The target is the DUF6482 family protein from Dongshaea marina.

Target sequence: MQLSQFLNWADHGGHPPCYLMRCAEGLGYALEVEVHHHIEPVIDKKGTPYRFDSLDQAEHFLKKHGIHKAELILSLPYDEMVGEAIQQGEGQQTIPLQF

Starting nanobody, numbered sequentially along the chain: QVQLVESGGGPVEAGGSLRLSCAASGRTGGIASMAWFRQAPGKEREFLSVLAPVLGTTSIADSVKGRFTMSRDPAKITVYLQMNGLKPEDTAVYYCAAANFLSTSRYYQPDIYQDWGQGTQVTVSS

Structure prediction before any mutation:
């Protein structure tokens, strides 16, 4: 979803179902949104994923647009995935955020 | 239905160390954050540290930074508070708390935590 579409949805009381994907080392957190039962990236005009340097930065941005909750998505280490794909079934955990 | 039990408190001399433990039981799969608080006589509860699964410690109070360290058991249902360089002003009841969400803006507020332990007394003598 384009960032402009996401902001138009959020700023008009739409309450987009937001996710924050923890990226690889030092790359921060990518903003994602659930649309039609699928989670997809929020992207700029260049197709670059919209990212934050910290959870605090992400919460501040979302709160400014009337969003007070999100799900933080974390990838499990490979050795934990082999025997234990419990919740999302894909080696991911989610942490509910409220702000 | 989460039960939290603190242990490891007791008397200690100034400059000493203690390690507190908090064991969680019951519906622990819903825990998104765990925190340590303390309450000295006649004072309000004071935030010390908060930890989230996989993320580790996400905040620690400035008043104890460098002396106190929060950690967890790799089994993920027990958290610890390592307290070094203890001072008489650290004398308090220490509480473990748990919440079903994490917040970077409200983590220090006791009212966000749904479950609390009974507390463990730490007494630091001169």
């Amino acid at each position: 979803m384009q960032l402009s579409q996401f902001l138009n949805w959020a700023d008009h009381g739409g309450h987009p179902p937001c996710y924050l994907m923890r990226c690889a080392e030092g790359l921060g957190y990518a903003l994602e949104v659930e649309v039609h039962h699928h989670i997809e990236p929020v992207i700029d005009k260049k197709g670059t994923p919209y990212r934050f340097d910290s959870l605090d930065q992400a919460e501040h941005f979302l709160k400014k647009h009337g969003i007070h909750k999100a799900e933080l998505i974390l990838s499990l280490p490979y050795d934990e995935m082999v025997g234990e794909a419990i919740q999302q079934g894909e080696g991911q955990q989610t942490i509910p955020l409220q702000f | 239905q989460v039960q939290l039990v603190e242990s490891g408190g007791g008397p200690v001399e100034a400059g000493g160390s203690l390690r507190l433990s908090c064991a969680a039981s019951g519906r622990t799969g819903g825990i998104a954050s765990m925190a340590w608080f303390r309450q000295a006589p006649g004072k309000e509860r004071e935030f010390l540290s908060v930890l989230a699964p996989v993320l580790g410690t996400t905040s620690i109070a400035d008043s104890v930074k460098g002396r106190f360290t929060m950690s967890r058991d790799p089994a993920k249902i027990t958290v610890y508070l390592q307290m070094n360089g203890l001072k008489p002003e650290d004398t308090a009841v220490y509480y473990c708390a748990a919440a079903n969400f994490l917040s970077t803006s409200r983590y220090y507020q006791p009212d966000i935590y749904q479950d609390w332990g009974q507390g463990t007394q730490v007494t630091v003598s001169s």

All structures and binding outcomes here are predictions from computed models of the complex, not measurements.

## Step 1: Position 55

The binder's Leu55, in CDR2, rests against the target's Leu72, Leu74 and Ile95. Changing Leu55 to Gln brings a large predicted loss, so the starting design remains the baseline, the best design so far. The variant cannot be placed confidently on the target. A polar amide probably suits this hydrophobic patch poorly, giving up its water without finding good hydrogen-bond partners.

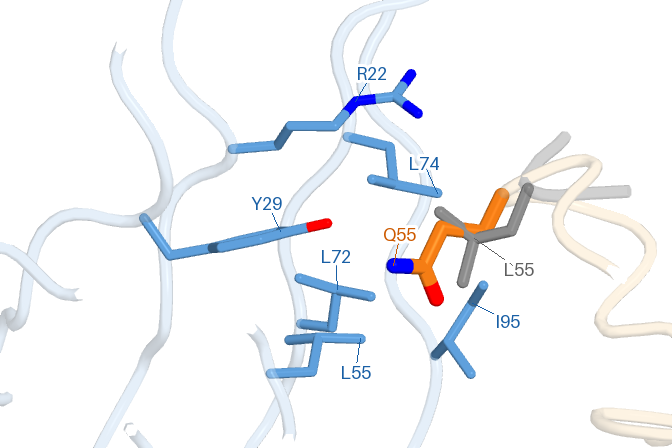
Leu55 to Gln, laid onto the earlier pose near target Leu72, Leu74 and Ile95, with the old side chain gray, the new one orange and target residues blue. Each close-up shows one of several predicted models, with close polar atoms joined by dashes; the discussion ignores those that don't recur across predictions.

## Step 2: Positions 54, 102 and 105

The substitutions are Val54 to His in CDR2, and Leu102 to Phe and Ser105 to Arg in CDR3. Val54 contacts target Leu74, while Ser105 grazes Glu59, Lys63 and Phe99. Leu102 lies against target Leu97 and makes backbone-to-backbone hydrogen bonds with Pro96 and Gln98, on a strand.

Predicted binding is greatly reduced, and no reliable pose emerges. All three replacements are larger, so crowding is plausible, but none can be singled out.

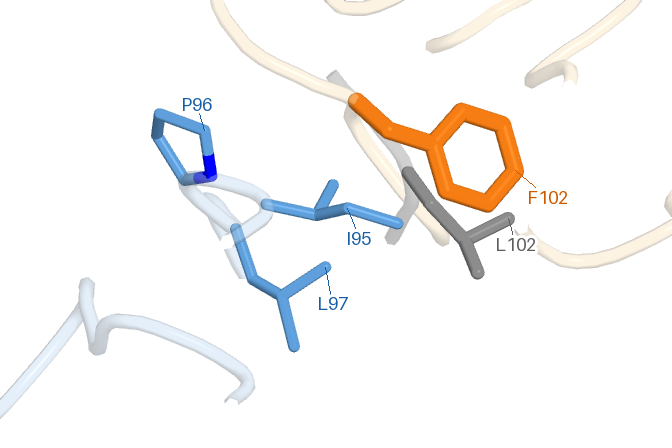
Leu102 to Phe beside target Ile95, Pro96 and Leu97.

## Step 3: Positions 32, 103 and 104

This step combines Ala32 to Val in CDR1 with Ser103 to Lys and Thr104 to Ser in CDR3. Ala32 brushes target Ile95 and Pro96, and Ser103 hydrogen-bonds to the backbone of Gln98. Thr104 sits against Leu55, Asp56 and Glu59 of a target helix, hydrogen-bonding to Glu59 through both side chain and backbone.

Predicted affinity decreases sharply, and the binder's placement becomes uncertain. Losing the hydroxyl at 103 or the methyl at 104 could each contribute.

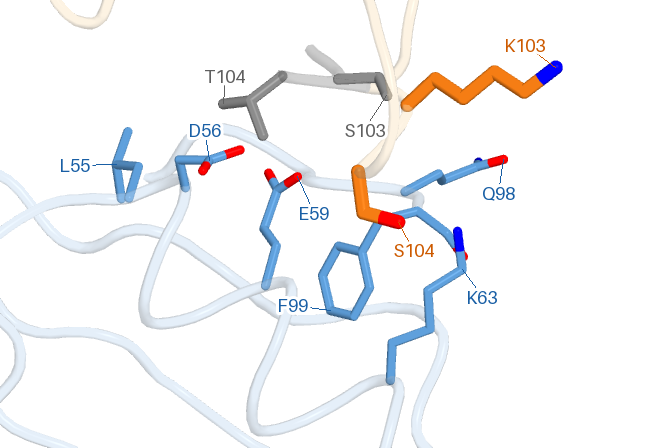
Thr104 to Ser and Ser103 to Lys, laid onto the earlier pose near target Leu55, Asp56, Glu59 and Gln98.

## Step 4: Position 33

Ser33 to Met alters a CDR1 residue with no consistent target contact. Predicted binding is improved, and this design becomes the baseline.

Met33 makes no consistent contact either. Elsewhere, binder Val54 takes over from binder Leu55 in touching target Ile95, and Arg106 settles against target Phe99. The effect appears indirect, perhaps through support of the binding loops.

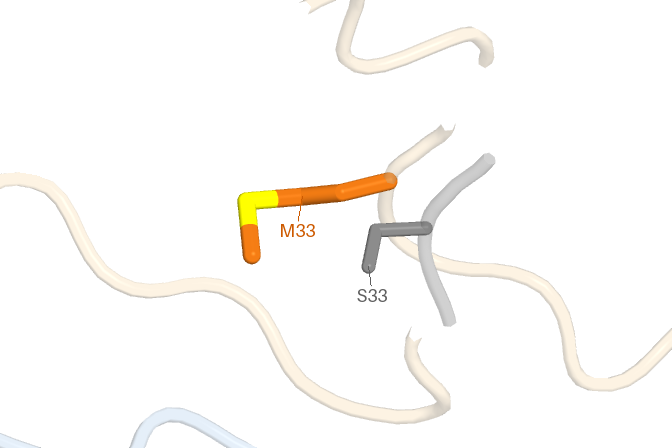
Ser33 to Met, with no target residue close enough to be drawn.

## Step 5: Position 103

Ser103 to Gly removes the side chain that hydrogen-bonds to the backbone of target Gln98. The predicted loss is large, with no dependable pose. This lone substitution suggests that the hydroxyl helps anchor CDR3, although glycine's flexibility may also loosen the loop.

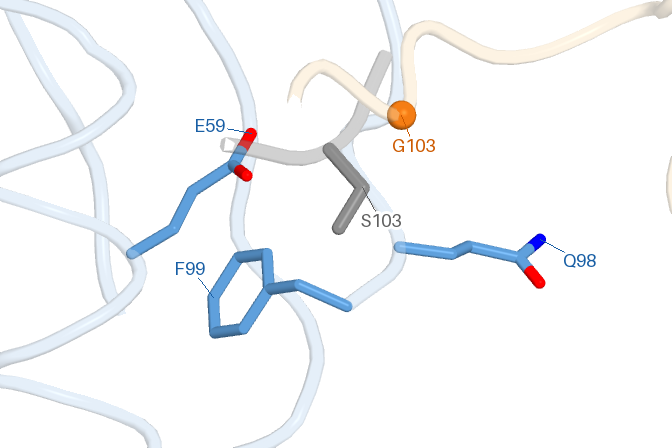
Ser103 to Gly near target Glu59, Gln98 and Phe99.

## Step 6: Positions 103, 105 and 106

Here CDR3 receives Ser103 to Leu, Ser105 to Ile and Arg106 to Lys. Ser103 bonds to the target's Gln98 backbone, Ser105 skims Glu59 and Phe99, and Arg106 leans on Phe99.

Predicted affinity falls steeply, and the modeled complex is unreliable. Another loss of the hydroxyl at 103 fits step 5, though the other substitutions may share responsibility.

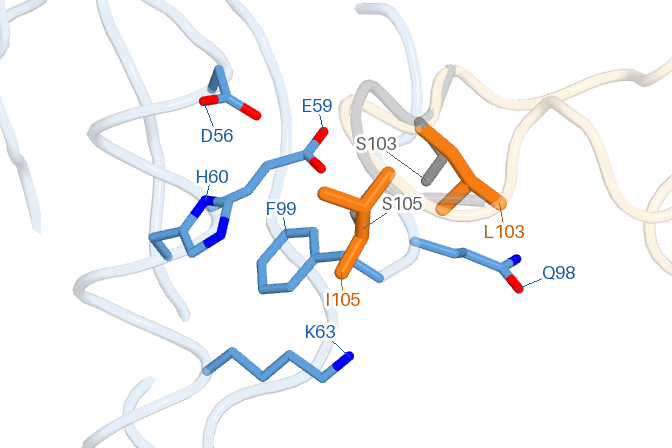
Ser105 to Ile and Ser103 to Leu, laid onto the earlier pose near target Glu59, Lys63, Gln98 and Phe99.

## Step 7: Position 102

Leu102 to Met changes the residue that now contacts target Ile95 and Leu97 and pairs its backbone with Pro96 and Gln98. Predicted binding is essentially unchanged, so the baseline keeps Leu102.

Methionine preserves all these contacts. It probably serves equally well because it is hydrophobic and similar in size, and the hydrogen bonds come from the main chain.

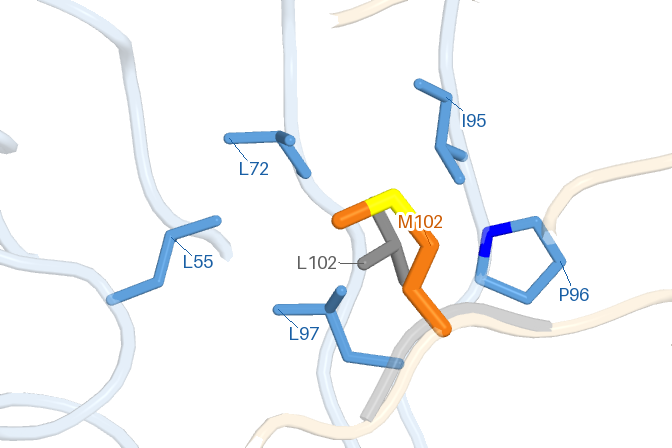
Leu102 to Met among target Leu72, Ile95, Pro96 and Leu97.

## Step 8: Positions 100, 102 and 104

Asn100 to His, Leu102 to Met and Thr104 to Trp come together in CDR3. Asn100 lightly touches target Pro96, and Leu102 holds the strand as before. Thr104 contacts target Leu55 and hydrogen-bonds to Asp56 and Glu59. The result is a predicted gain, and all three enter the baseline.

His100 and Met102 keep their predecessors' contacts. Trp104 gives up the side-chain hydrogen bonds but lies against target Leu55 and Asp56, retaining the backbone bond to Glu59. Binder Ser103 now also hydrogen-bonds to Glu59, and Ser105 presses against it. Since Met102 alone was neutral, the broad indole ring is a plausible contributor, but His100 cannot be excluded.

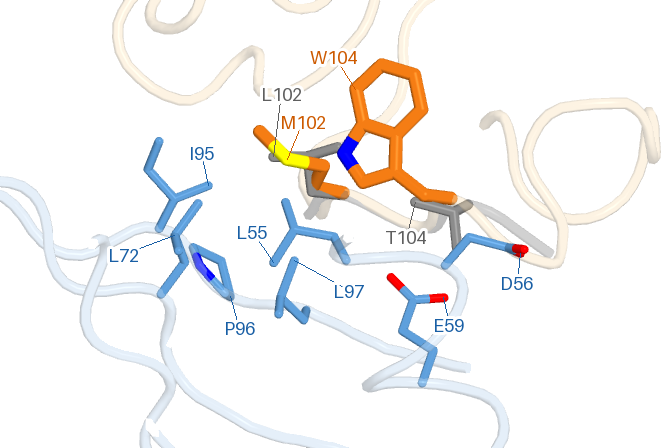
Leu102 to Met and Thr104 to Trp, with target Leu55, Asp56, Glu59, Ile95 and Leu97.

## Step 9: Position 104

Trp104 to Leu replaces the ring lying against target Leu55 and Asp56. Predicted binding is much reduced, and Trp104 stays.

Leu104 still reaches both residues and keeps the backbone bond to Glu59. However, binder Leu55 loses target Leu72, Met102 loses Ile95, and Ser103 loses its bond to Glu59. Hydrophobicity alone seems insufficient; tryptophan's shape may help seat the whole binder.

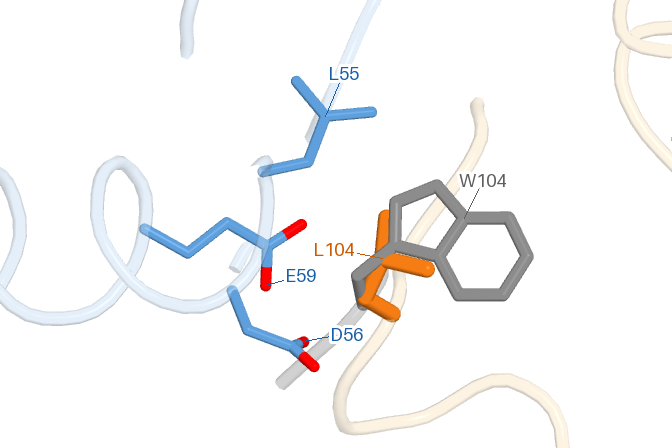
Trp104 to Leu beside target Leu55, Asp56 and Glu59.

## Step 10: Positions 101, 102 and 104

The substitutions are Phe101 to His, Met102 to Leu and Trp104 to Leu. Phe101, in CDR3, covers target Pro96 and Gln98, Met102 contacts Ile95 and Leu97, and Trp104 meets the helix. A large predicted loss follows.

His101 adds a hydrogen bond to Gln98 and Leu102 keeps the strand contacts, but Leu104 misses Asp56 and Ser103 releases Glu59. The binder's Leu55 shifts from target Leu72 and Leu74 to the target's own Leu55. Given step 9, removing tryptophan could be explanation enough.

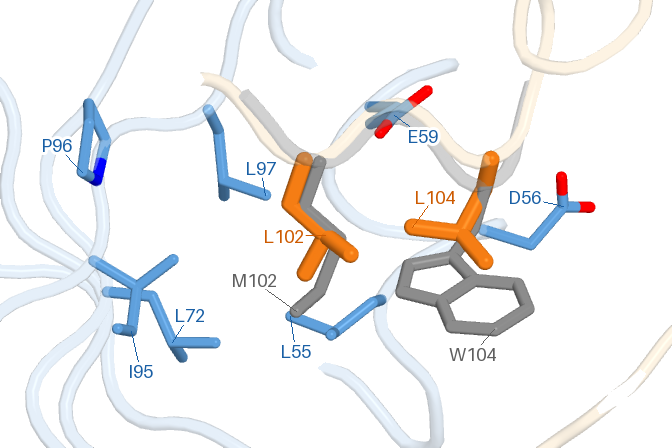
Met102 to Leu and Trp104 to Leu, with target Leu55, Asp56, Glu59, Ile95 and Leu97.

## Step 11: Position 55

In the binder, Leu55 to Ile reshapes the side chain touching target Leu72 and Leu74. Predicted affinity holds about level, and the baseline retains leucine.

Ile55 keeps only Leu74, and binder Val54 loses contact with target Gln93. Compared with glutamine in step 1, this suggests that hydrophobic character matters more here than exact shape.

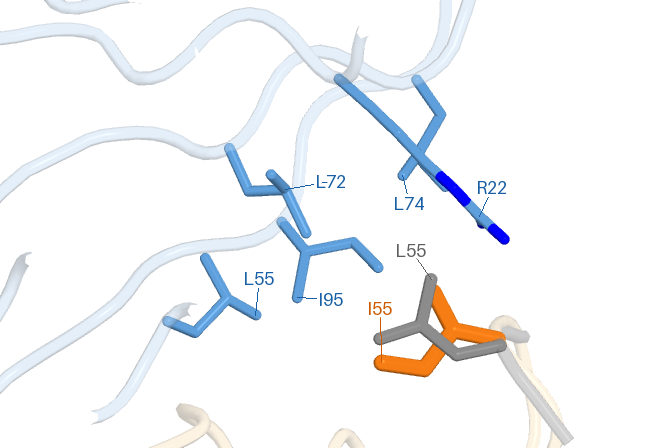
Binder Leu55 to Ile near target Leu72, Leu74 and Ile95.

## Step 12: Positions 54, 56 and 103

This step joins Val54 to Ala and Gly56 to Asn in CDR2 with Ser103 to Thr. Val54 contacts target Gln93 and Ile95, Gly56 has no lasting contact, and Ser103 hydrogen-bonds to Glu59 and the Gln98 backbone. Predicted affinity increases, and all three are carried forward.

Ala54 only brushes target Leu74, Gln93 and Ile95, and Asn56 forms no lasting contact. Thr103 keeps a hydroxyl bonded to Glu59 but loses the Gln98 bond. These contacts do not explain the gain, and no substitution is isolated.

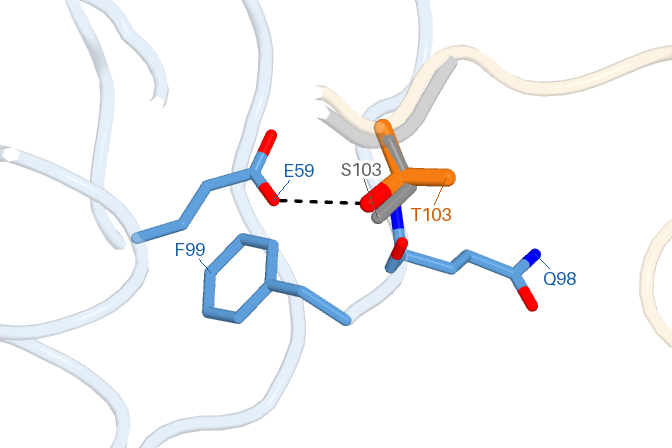
Ser103 to Thr near target Glu59, Gln98 and Phe99.

## Step 13: Positions 100, 101 and 102

His100 to Ile, Phe101 to Tyr and Met102 to Ile alter the stretch along the target strand. His100 grazes target Pro96, Phe101 covers Pro96 and Gln98, and Met102 now reaches Leu72 as well as Ile95 and Leu97. Predicted binding is strongly reduced.

Ile100 and Tyr101 keep the old contacts and the backbone pairing survives, but Ile102 and binder Leu55 both miss target Leu72, and Trp104 loses Asp56. Isoleucine's shorter reach at 102 may matter, though the other changes could too.

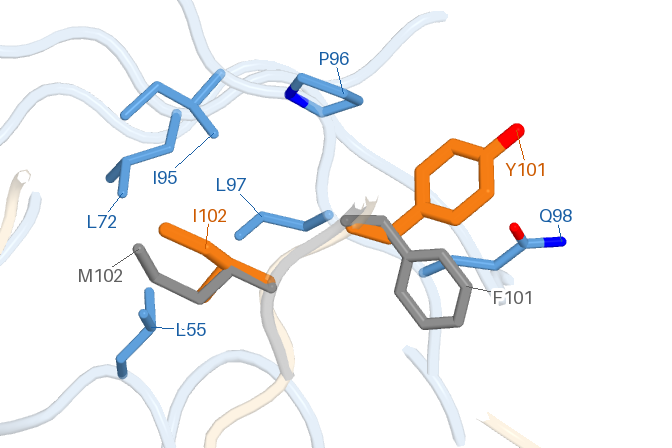
Met102 to Ile and Phe101 to Tyr, with target Leu72, Ile95, Pro96, Leu97 and Gln98.

## Step 14: Position 104

Trp104 to Tyr puts a different aromatic ring where tryptophan touches target Leu55 and Asp56. The predicted loss is large.

Tyr104 retains Asp56 and the backbone bond to Glu59 but misses target Leu55, while binder Thr103 and Ser105 lose interactions with Glu59. A smaller, hydroxyl-tipped ring apparently cannot seat the loop as the indole does.

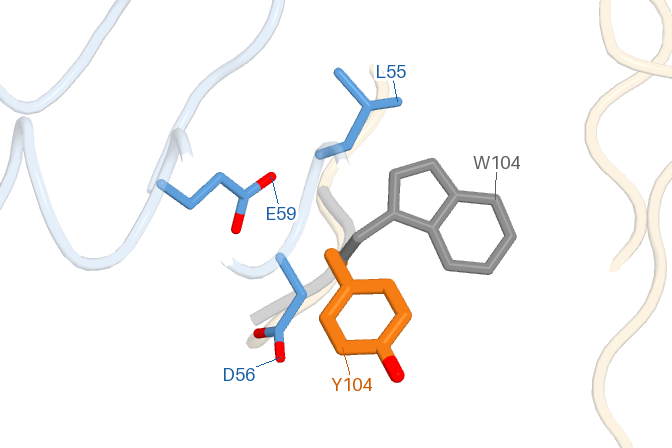
Trp104 to Tyr beside target Leu55, Asp56 and Glu59.

## Step 15: Positions 32, 54 and 101

The substitutions are Ala32 to Lys, Ala54 to Ser and Phe101 to Met. Both alanines lie at the fringe of target Ile95, with Ala54 also near Leu74 and Gln93, while Phe101 rests on Pro96 and Gln98.

Predicted affinity decreases greatly, leaving no trustworthy pose. Polar groups beside hydrophobic Ile95, or the loss of a ring over Pro96, could be responsible.

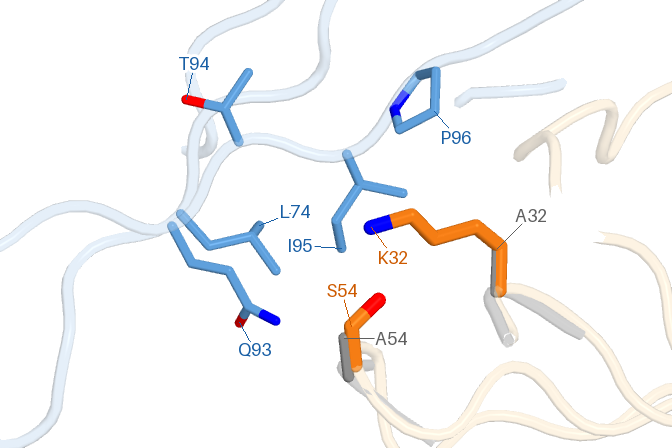
Ala54 to Ser and Ala32 to Lys, laid onto the earlier pose near target Leu74, Gln93, Ile95 and Pro96.

## Step 16: Positions 101, 103 and 106

Phe101 to Ala, Thr103 to Lys and Arg106 to Ile change residues that meet target Pro96 and Gln98, Glu59, and Phe99, respectively. Predicted binding is heavily reduced, and the pose is again uncertain.

Lysine might seem a natural partner for Glu59, but it may be too long here, and two other contacting side chains are replaced along with the threonine.

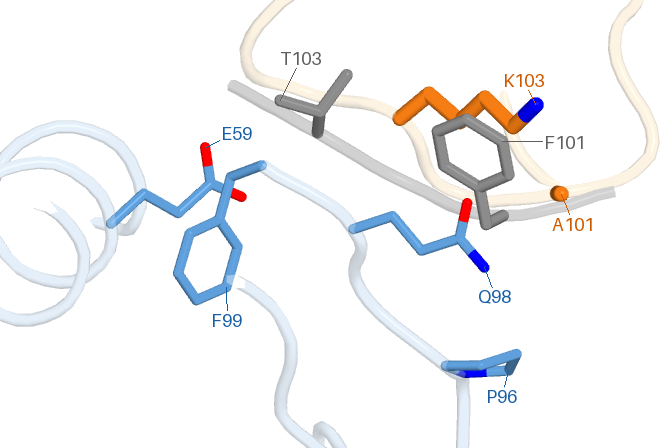
Thr103 to Lys and Phe101 to Ala, with target Glu59, Pro96, Gln98 and Phe99.

## What the predictions favor

The best design is the baseline from step 12, with a confidently modeled interface and a large predicted gain over the start. It carries Ser33 to Met, Val54 to Ala, Gly56 to Asn, Asn100 to His, Leu102 to Met, Ser103 to Thr and Thr104 to Trp.

Final sequence: QVQLVESGGGPVEAGGSLRLSCAASGRTGGIAMMAWFRQAPGKEREFLSVLAPALNTTSIADSVKGRFTMSRDPAKITVYLQMNGLKPEDTAVYYCAAAHFMTWSRYYQPDIYQDWGQGTQVTVSS

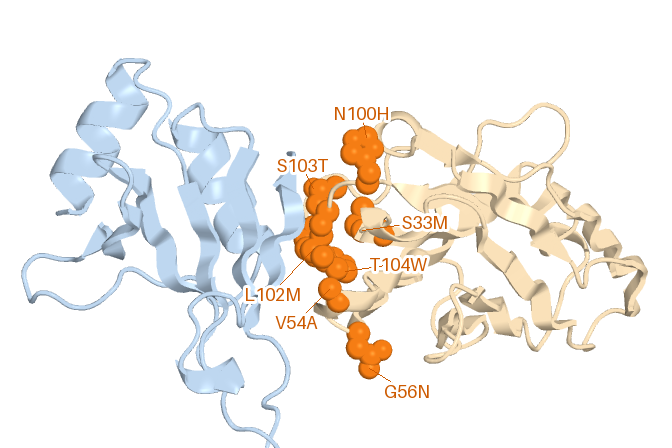
The final complex, with the target pale blue, the binder pale orange and side chains that differ from the start as orange spheres.

The predictions favor a CDR3 that bridges the target's strand and helix. Along the strand, Phe101 covers target Pro96 and Gln98, while methionine or leucine at 102 contacts Ile95 and Leu97 and pairs with the backbone. At the helix, they favor tryptophan at 104 against target Leu55 and Asp56, and a small hydroxyl side chain at 103 bonded to Glu59. Ser105 hydrogen-bonds to target Glu59 and Lys63, and Arg106 rests on Phe99, though neither was varied alone. Away from CDR3, leucine or isoleucine at binder position 55 suits the patch around target Leu74, and Met33 appears to help indirectly.

The clearest things to avoid are glutamine at binder position 55, glycine at 103, and leucine or tyrosine in place of Trp104. Long side chains at 103 and replacements for Phe101 also accompany predicted losses, but only alongside other substitutions.